Side-chain changes in a nanobody against an archaeal HIT domain-containing protein

The surface that this nanobody covers on its target, a HIT domain-containing protein from Archaea, is made mostly of loops, together with a few strand residues and part of a helix. It mixes hydrophobic side chains with lysines, histidines and asparagines.

Target sequence: MPEDCIFCKFVSGKIKVDFIYESDNFFAFADANPKVKGHTLIIPKKHFVNSMDFPDSLASELFEAIKAVAKIRLKEGFEGFNLVQNNFEAAGQKVMHTHFHILPRKKGDGFRLNGL

Starting nanobody: EVQLVESGGGLVQPGGSLRLSCAASGFTFSSYAMSWVRQAPGKGLEWIGSIETDGSTDYNPSLKSLVTISRDNSKNTLYLQMNSLRAEDTATYYCARIDDDDYEGIHLMAIWGQGTTVTVSS

Here is the predicted structure of the unmutated complex.
């Protein structure tokens, strides 16, 4: 695991985070100070950079994790969610460890993804 | 190489004060909002506050009376002043760069320092 990757530090326990969901190959955790209420990240335990090196063999487990996190947020009273993943700097990827955003939504919450 | 290095931690008595520094290198410091986060032993991460590029600050309401965040863009340095320290303020303190280019209202603390440890004990 790269020593300078913050998500690898979360996975290895060098920085202890409370996980909302854990599977064999994934962790999910809440952003420490979210601008979108309930913003959650799903990350693979292994260090892949983005969708281009993410193994196809993990796709089913990924969608299981997405659904599990989404169900947690919907039970808390949210009415929908965005699933967002950025690939490379040109698309806004800032951490080079594959991560998927779950952005919980309510009708009329005023949040808008920029440029969409 | 982008780096954040915290310093100024150590042992301090209850009621004391401490100033932590975060030296930034490898990027244009003045172009990024910055944050302080701490982790007490056996606890989760606790956001302390953030400072925008223009110096405006936002704080965790539970800590607002105890802490002040400042930045010196000419020195590429972020500061955390802590006063009236208590045993519950014992923690590892991290500085982090806030990256938010794509999505209005979506922030990642993508780059973190190694942390500096503050122990408040008599």
């Amino acid at each position: 695991m790269p020593e300078d990757c913050i998500f690898c530090k979360f996975v290895s326990g060098k920085i202890k985070v409370d996980f909302i969901y854990e599977s064999d190959n994934f962790f999910a955790f809440a952003d420490a100070n979210p601008k979108v209420k309930g913003h959650t990240l799903i990350i693979p335990k292994k260090h892949f950079v983005n969708s281009m090196d993410f193994p196809d063999s993990l796709a089913s487990e990924l969608f299981e994790a997405i659904k599990a996190v989404a169900k947690i947020r919907l039970k808390e009273g949210f009415e929908g969610f965005n699933l967002v993943q950025n690939n490379f700097e040109a698309a806004g990827q800032k951490v080079m460890h594959t991560h998927f955003h779950i952005l919980p939504r309510k009708k009329g919450d005023g949040f808008r993804l920029n440029g969409l | 190489e982008v780096q954040l290095v915290e310093s100024g931690g150590g042992l301090v008595q209850p009621g004391g004060s401490l100033r932590l520094s975060c030296a930034a290198s490898g990027f244009t410091f003045s172009s990024y909002a910055m944050s302080w986060v701490r982790q007490a032993p056996g606890k989760g991460l606790e956001w302390i506050g953030s400072i925008e590029t223009d110096g405006s600050t936002d704080y965790n309401p539970s800590l607002k009376s105890l802490v002040t965040i400042s930045r010196d863009n000419s020195k590429n340095t972020l500061y955390l002043q802590m006063n009236s320290l208590r045993a519950e303020d014992t923690a590892t303190y991290y500085c982090a760069r806030i990256d938010d280019d794509d999505y209005e209202g979506i922030h990642l603390m993508a780059i973190w320092g190694q942390g500096t440890t503050v122990t408040v004990s008599s």

Residues are numbered sequentially along each chain, without an antibody numbering scheme. At the start, the binder's CDR3 loop reaches the target's strand residues L41, V84, H101 and L103 and the loops around them. The binder's framework also takes part: its Q39, W47, Y94 and W112 meet target K16, N33, I15 and I6, respectively.

The structures and binding effects described here, however plausible, are computed and have not been measured. Each step makes one change to the parent sequence, meaning the best design up to that point.

Step 1. H107→D replaces a CDR3 histidine that rests against target K35. Binding is predicted to stay about the same, and the parent sequence is kept. The aspartate forms a salt bridge with K35, while binder L108 loses contact with target H99. The new charge pair may only just repay that loss and the cost of shedding water.

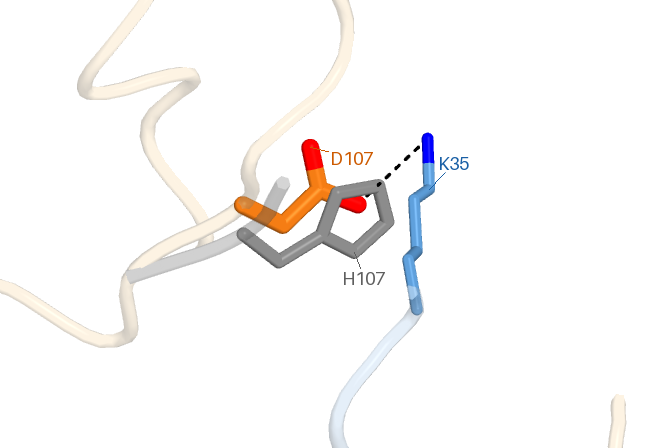
H107→D beside target K35, with the old side chain in gray, the new one in orange and target residues in blue. Each close-up shows one of several predicted models, with close polar atoms joined by dashes; the discussion ignores those that don't recur across predictions.

Step 2. D102→L removes a CDR3 aspartate that hydrogen-bonds to target N86 and lies against G92. Predicted binding is essentially unaltered, so the change is dropped. The binder shifts, and the leucine only grazes target N114. Binder L45 gains target F10 and binder D58 pairs with target K35, but binder H107 and L108 each give up a contact. These gains and losses plausibly cancel.

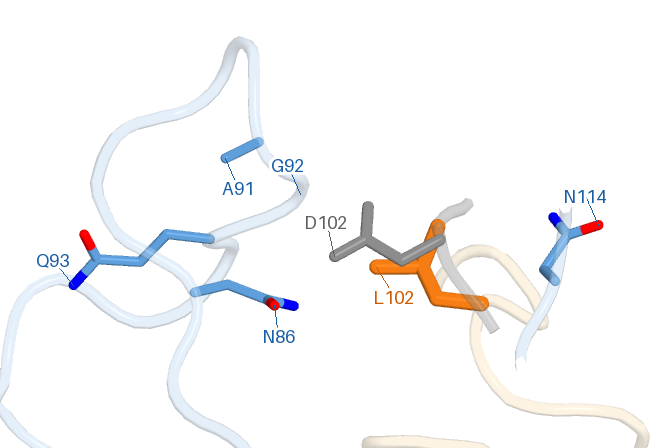
D102→L with target N86, A91, G92, Q93 and N114.

Step 3. E104→L alters a CDR3 glutamate that makes only glancing contact with target F111, R112 and N114. The change is predicted to improve binding greatly, and the variant becomes the parent sequence. The leucine settles against target V84 and L113, a hydrophobic patch that probably suits it much better than a carboxylate. Binder L45, W47 and D58 also gain contacts with target F10, P34 and K35, respectively, while binder H107 leaves K35 and binder L108 leaves target H99.

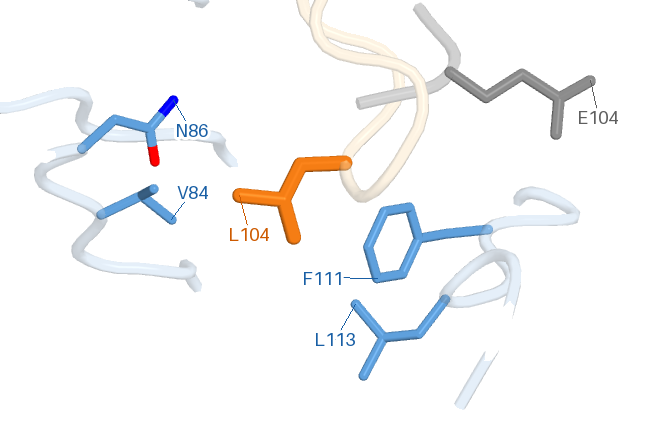
E104→L with target V84, N86, F111 and L113, the old binder superimposed on the new pose.

Step 4. D58→L lies in CDR2, where the aspartate sits against target K35 and forms a salt bridge with it. This is predicted to impair binding severely, and D58 stays. The leucine finds no lasting partner, and binder W47 loses target P34. Contacts gained in CDR3 do not compensate, which suggests that the charge pair helps anchor this side of the interface.

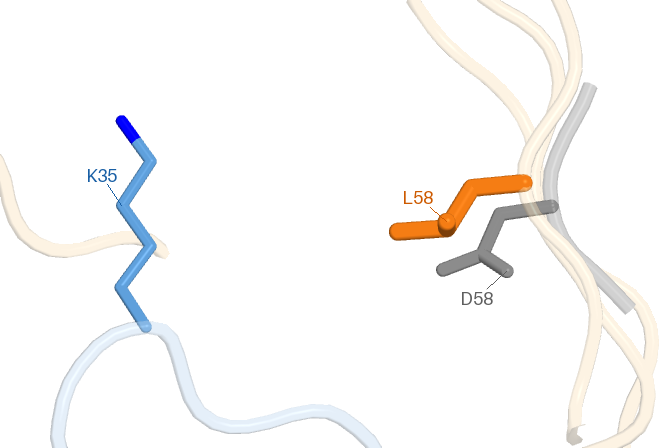
D58→L next to target K35.

Step 5. I106→S puts a small polar residue in place of a CDR3 isoleucine that leans on target H101 and L103. The serine is predicted to impair binding greatly and is not kept. The complex can no longer be modelled with confidence, so no new contacts can be described. The strand surface probably needs the nonpolar bulk that isoleucine supplies.

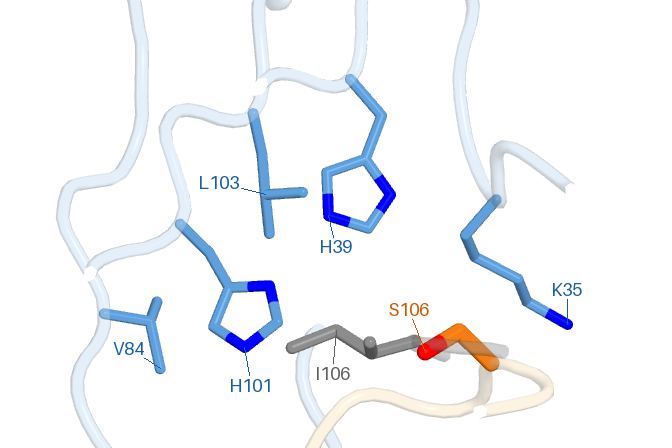
I106→S with target K35, H39, V84, H101 and L103.

Step 6. D102→S changes an aspartate that, in the present parent sequence, merely brushes target N114. It is predicted to impair binding and is set aside. The serine hardly reaches target G115, and its neighbours lose ground: binder D101 and Y103 lose hydrogen bonds to target N86 and N114, and binder L104 leaves target V84. Position 102 seems to act through the shape of the surrounding loop.

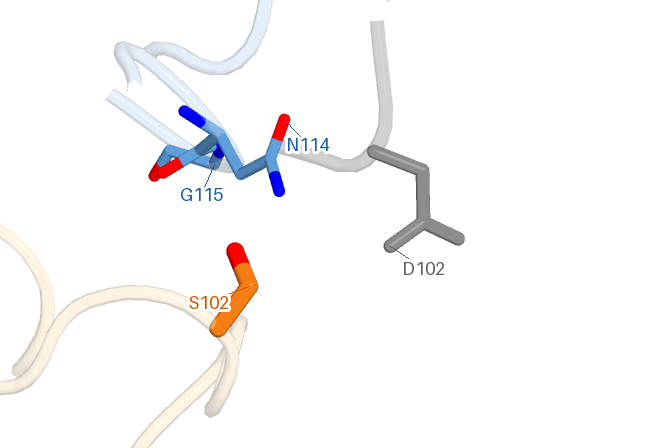
D102→S with target N114 and G115, the old binder superimposed on the new pose.

Step 7. Y103→N replaces a CDR3 tyrosine whose backbone hydrogen-bonds to that of target N114. Because the change is predicted to impair binding, the tyrosine remains. The asparagine bonds to the backbone of target A91 instead, and binder D58 no longer lies snugly against target K35. The new bond may draw the loop into a less favorable position.

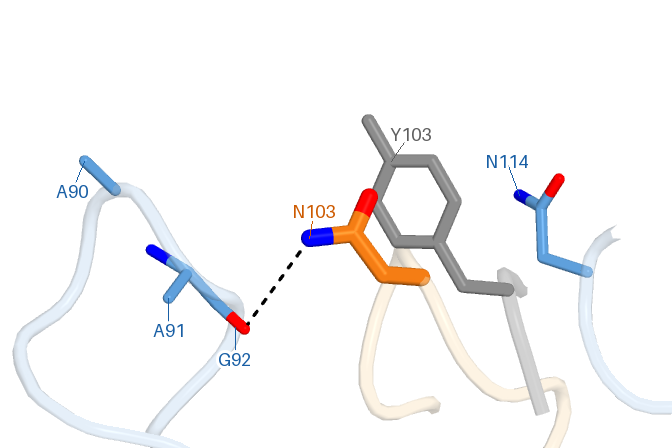
Y103→N with target A90, A91, G92 and N114.

Step 8. Y103→G removes the side chain of the same tyrosine, which meets target N114 through its backbone. Glycine is also predicted to impair binding and is discarded. It only skims N114, and binder D58 again loosens against target K35, although binder D101 gains a hydrogen bond to target H101. In this parent sequence, the tyrosine side chain may help hold its own backbone in place.

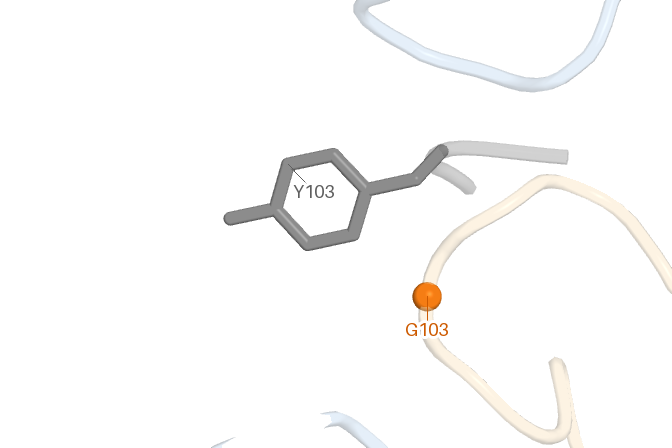
Y103→G, with the old binder superimposed on the new pose.

Step 9. H107→K exchanges a histidine that now has only marginal contact with target D31. The lysine is predicted to improve binding and joins L104 in the parent sequence. It makes little contact itself, just reaching target H39. Elsewhere, binder D102 gains a salt bridge with target K94 and binder Y103 meets target A90, while binder L45 loses target F10. The benefit is probably indirect, since the lysine's own contacts do not explain it.

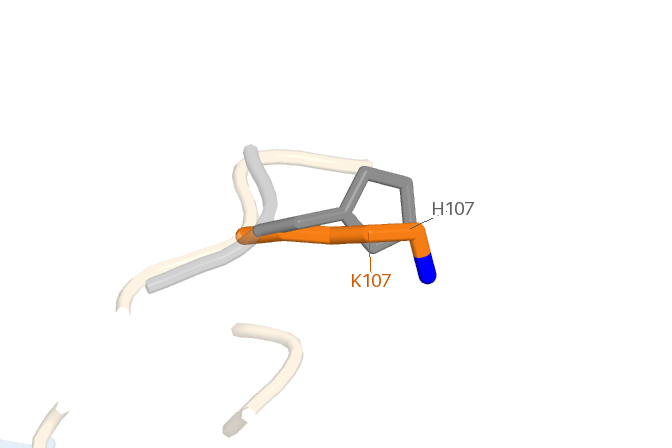
H107→K in the binder's CDR3.

Step 10. D102→G takes away the aspartate now paired with target K94. The change is predicted to improve binding and is carried forward. The glycine forms a backbone hydrogen bond with the backbone of target G92. Binder D101 moves off G92 to lie against K94, hydrogen-bonding to that residue's backbone and to target H99, while binder Y103 lets go of target A90. Glycine's small size and backbone freedom probably permit this arrangement in a way that serine or leucine would not.

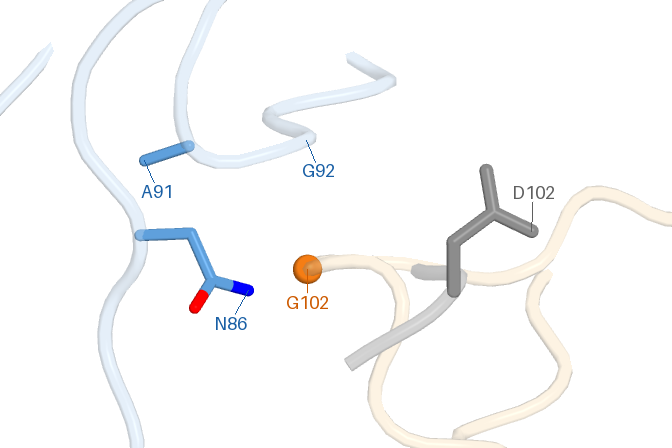
D102→G with target N86, A91 and G92, the old binder superimposed on the new pose.

Step 11. Y103→H replaces a tyrosine that now covers target A91, G92 and K94 and hydrogen-bonds to K94. No appreciable effect on binding is predicted, and the parent sequence stands. The histidine keeps only the contact with G92, so the tyrosine's other contacts apparently contribute little.

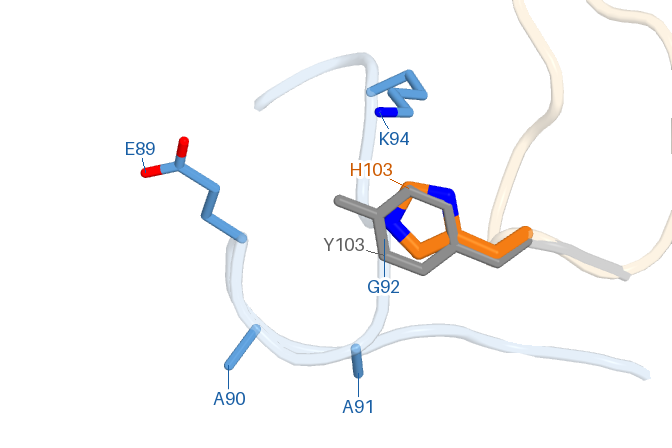
Y103→H with target E89, A90, A91, G92 and K94.

Step 12. D99→E lengthens an acidic CDR3 side chain that lies against target K94. This conservative change is predicted to impair binding and is not retained. The glutamate still touches K94, but binder Y94, D101 and A110 lose their packing against target I15, H101 and K94, respectively. The extra methylene group may push the surrounding interface out of register.

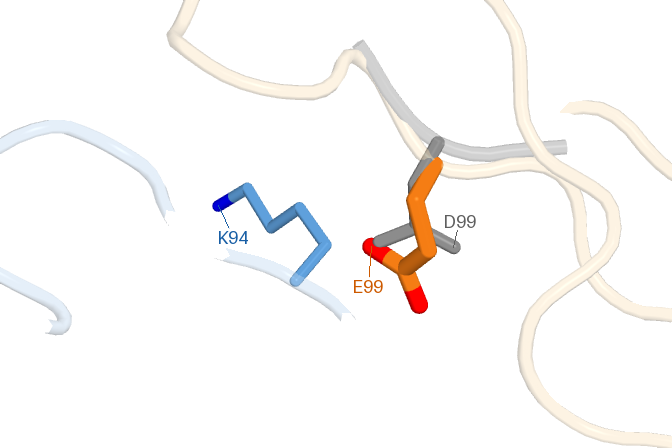
D99→E beside target K94.

Step 13. Y103→D puts a carboxylate where the tyrosine meets target A91, G92 and K94. Aspartate here is predicted to impair binding, so Y103 is kept. It makes only faint contact with target A91 and N114. Binder D101 gains contacts with target N86 and H99, but both it and binder A110 lose their packing against K94, and binder Y59 loses its backbone hydrogen bond to target K35. Since histidine is tolerated, the likely difficulty is another negative charge in an already acidic loop.

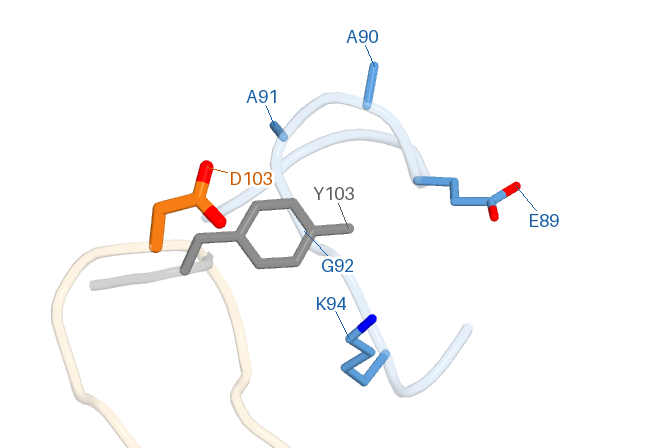
Y103→D with target E89, A90, A91, G92 and K94.

Step 14. G102→Y adds an aromatic ring to the residue that bonds, backbone to backbone, with target G92. It is predicted to impair binding sharply, and the glycine stays. The tyrosine's backbone bonds to target N114 instead, as does that of binder Y103, and binder L104 regains target V84. Binder D101, however, loses its hold on target K94 and H99. The bulky residue appears to undo the loop arrangement that glycine allows.

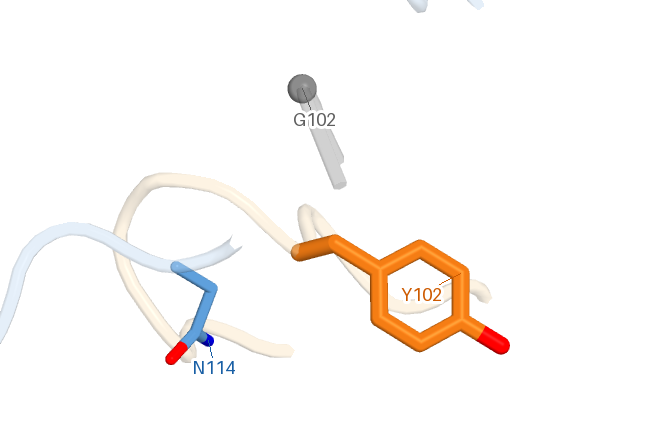
G102→Y with target N114, the old binder superimposed on the new pose.

Step 15. D99→R reverses the charge of the residue resting against target K94. The arginine is predicted to impair binding severely and is rejected. No reliable bound arrangement emerges, so its contacts are unknown. It probably combines excess length, as suspected for glutamate, with repulsion from the lysine.

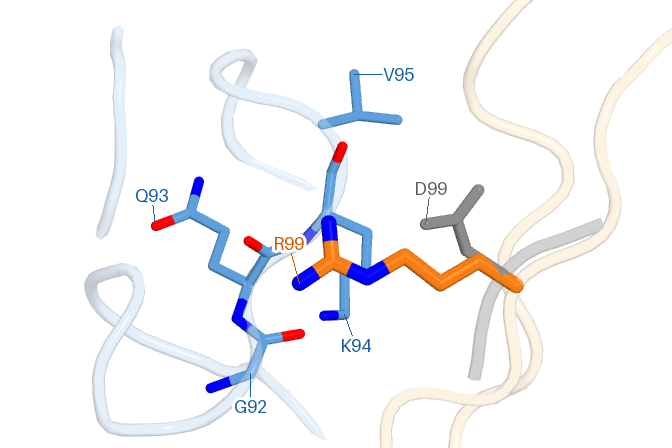
D99→R with target G92, Q93, K94 and V95, the variant superimposed on the earlier design's pose.

Step 16. Y103→N repeats the change of step 7 in a parent sequence whose tyrosine contacts target A91, G92 and K94. This time binding is predicted to hold about level, and the parent sequence is unchanged. The asparagine preserves a hydrogen bond to K94, though binder A110 loses contact with that lysine. With G102 and K107 present, the binder's loop seems to depend less on the tyrosine.

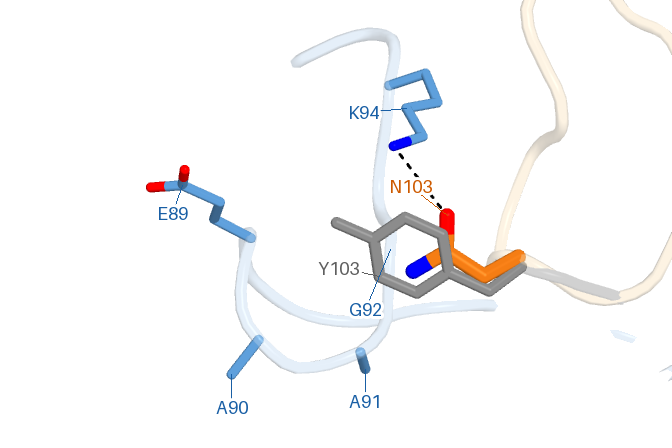
Y103→N with target E89, A90, A91, G92 and K94.

Step 17. K107→M removes the charge from a side chain at the fringe of target D31 and H39. Predicted binding is much the same, and the lysine is retained. Methionine makes the same marginal contacts, and binder L45 regains target F10. The gain in step 9 may therefore owe more to a long, flexible side chain than to positive charge.

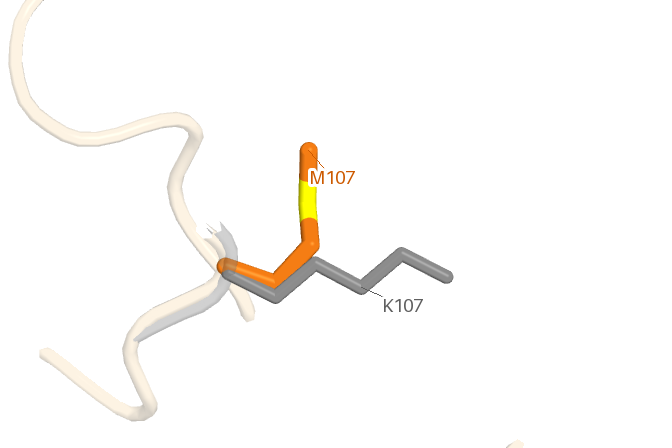
K107→M in the binder's CDR3.

The best design of the series carries D102→G + E104→L + H107→K. Together these changes are predicted to improve binding greatly over the start, and the interface is modelled with confidence.

Final nanobody: EVQLVESGGGLVQPGGSLRLSCAASGFTFSSYAMSWVRQAPGKGLEWIGSIETDGSTDYNPSLKSLVTISRDNSKNTLYLQMNSLRAEDTATYYCARIDDDGYLGIKLMAIWGQGTTVTVSS

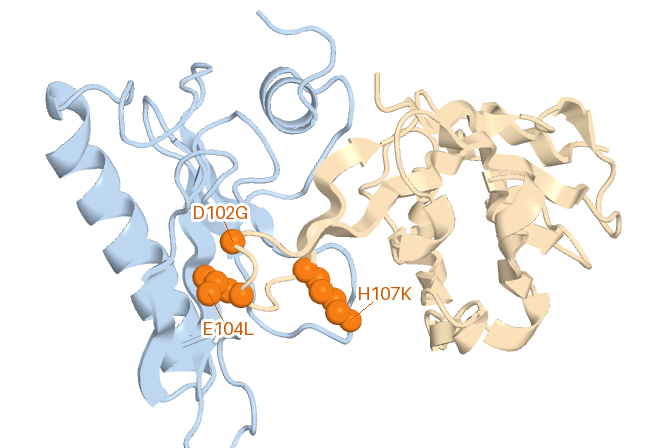
The whole final complex, with the target in pale blue, the binder in pale orange and the side chains that differ from the start as orange spheres.

Against this target, the predictions favor a hydrophobic CDR3 segment supported by short acidic side chains. Binder I106 covers target V84, H101, L103 and L113 and appears to need its nonpolar bulk. Leucine is strongly preferred to glutamate at binder position 104, although in the final model its contact is a backbone hydrogen bond with target N114. Binder D58 and D99 face target K35 and K94, and glycine at binder position 102 seems to let the neighbouring D101 bond to target N86, K94, H99 and H101. Binder D101 and the framework contacts are never varied, so their importance is inferred from the structure alone.

Binder positions 103 and 107 allow more freedom. In the final setting, the first accepts tyrosine, histidine or asparagine, and the second lysine or methionine. The predictions argue against trading the binder's acid at 58 for leucine, lengthening or reversing the acid at 99, replacing the glycine at 102 with a bulky residue, adding a negative charge at 103, or placing a small polar residue at 106.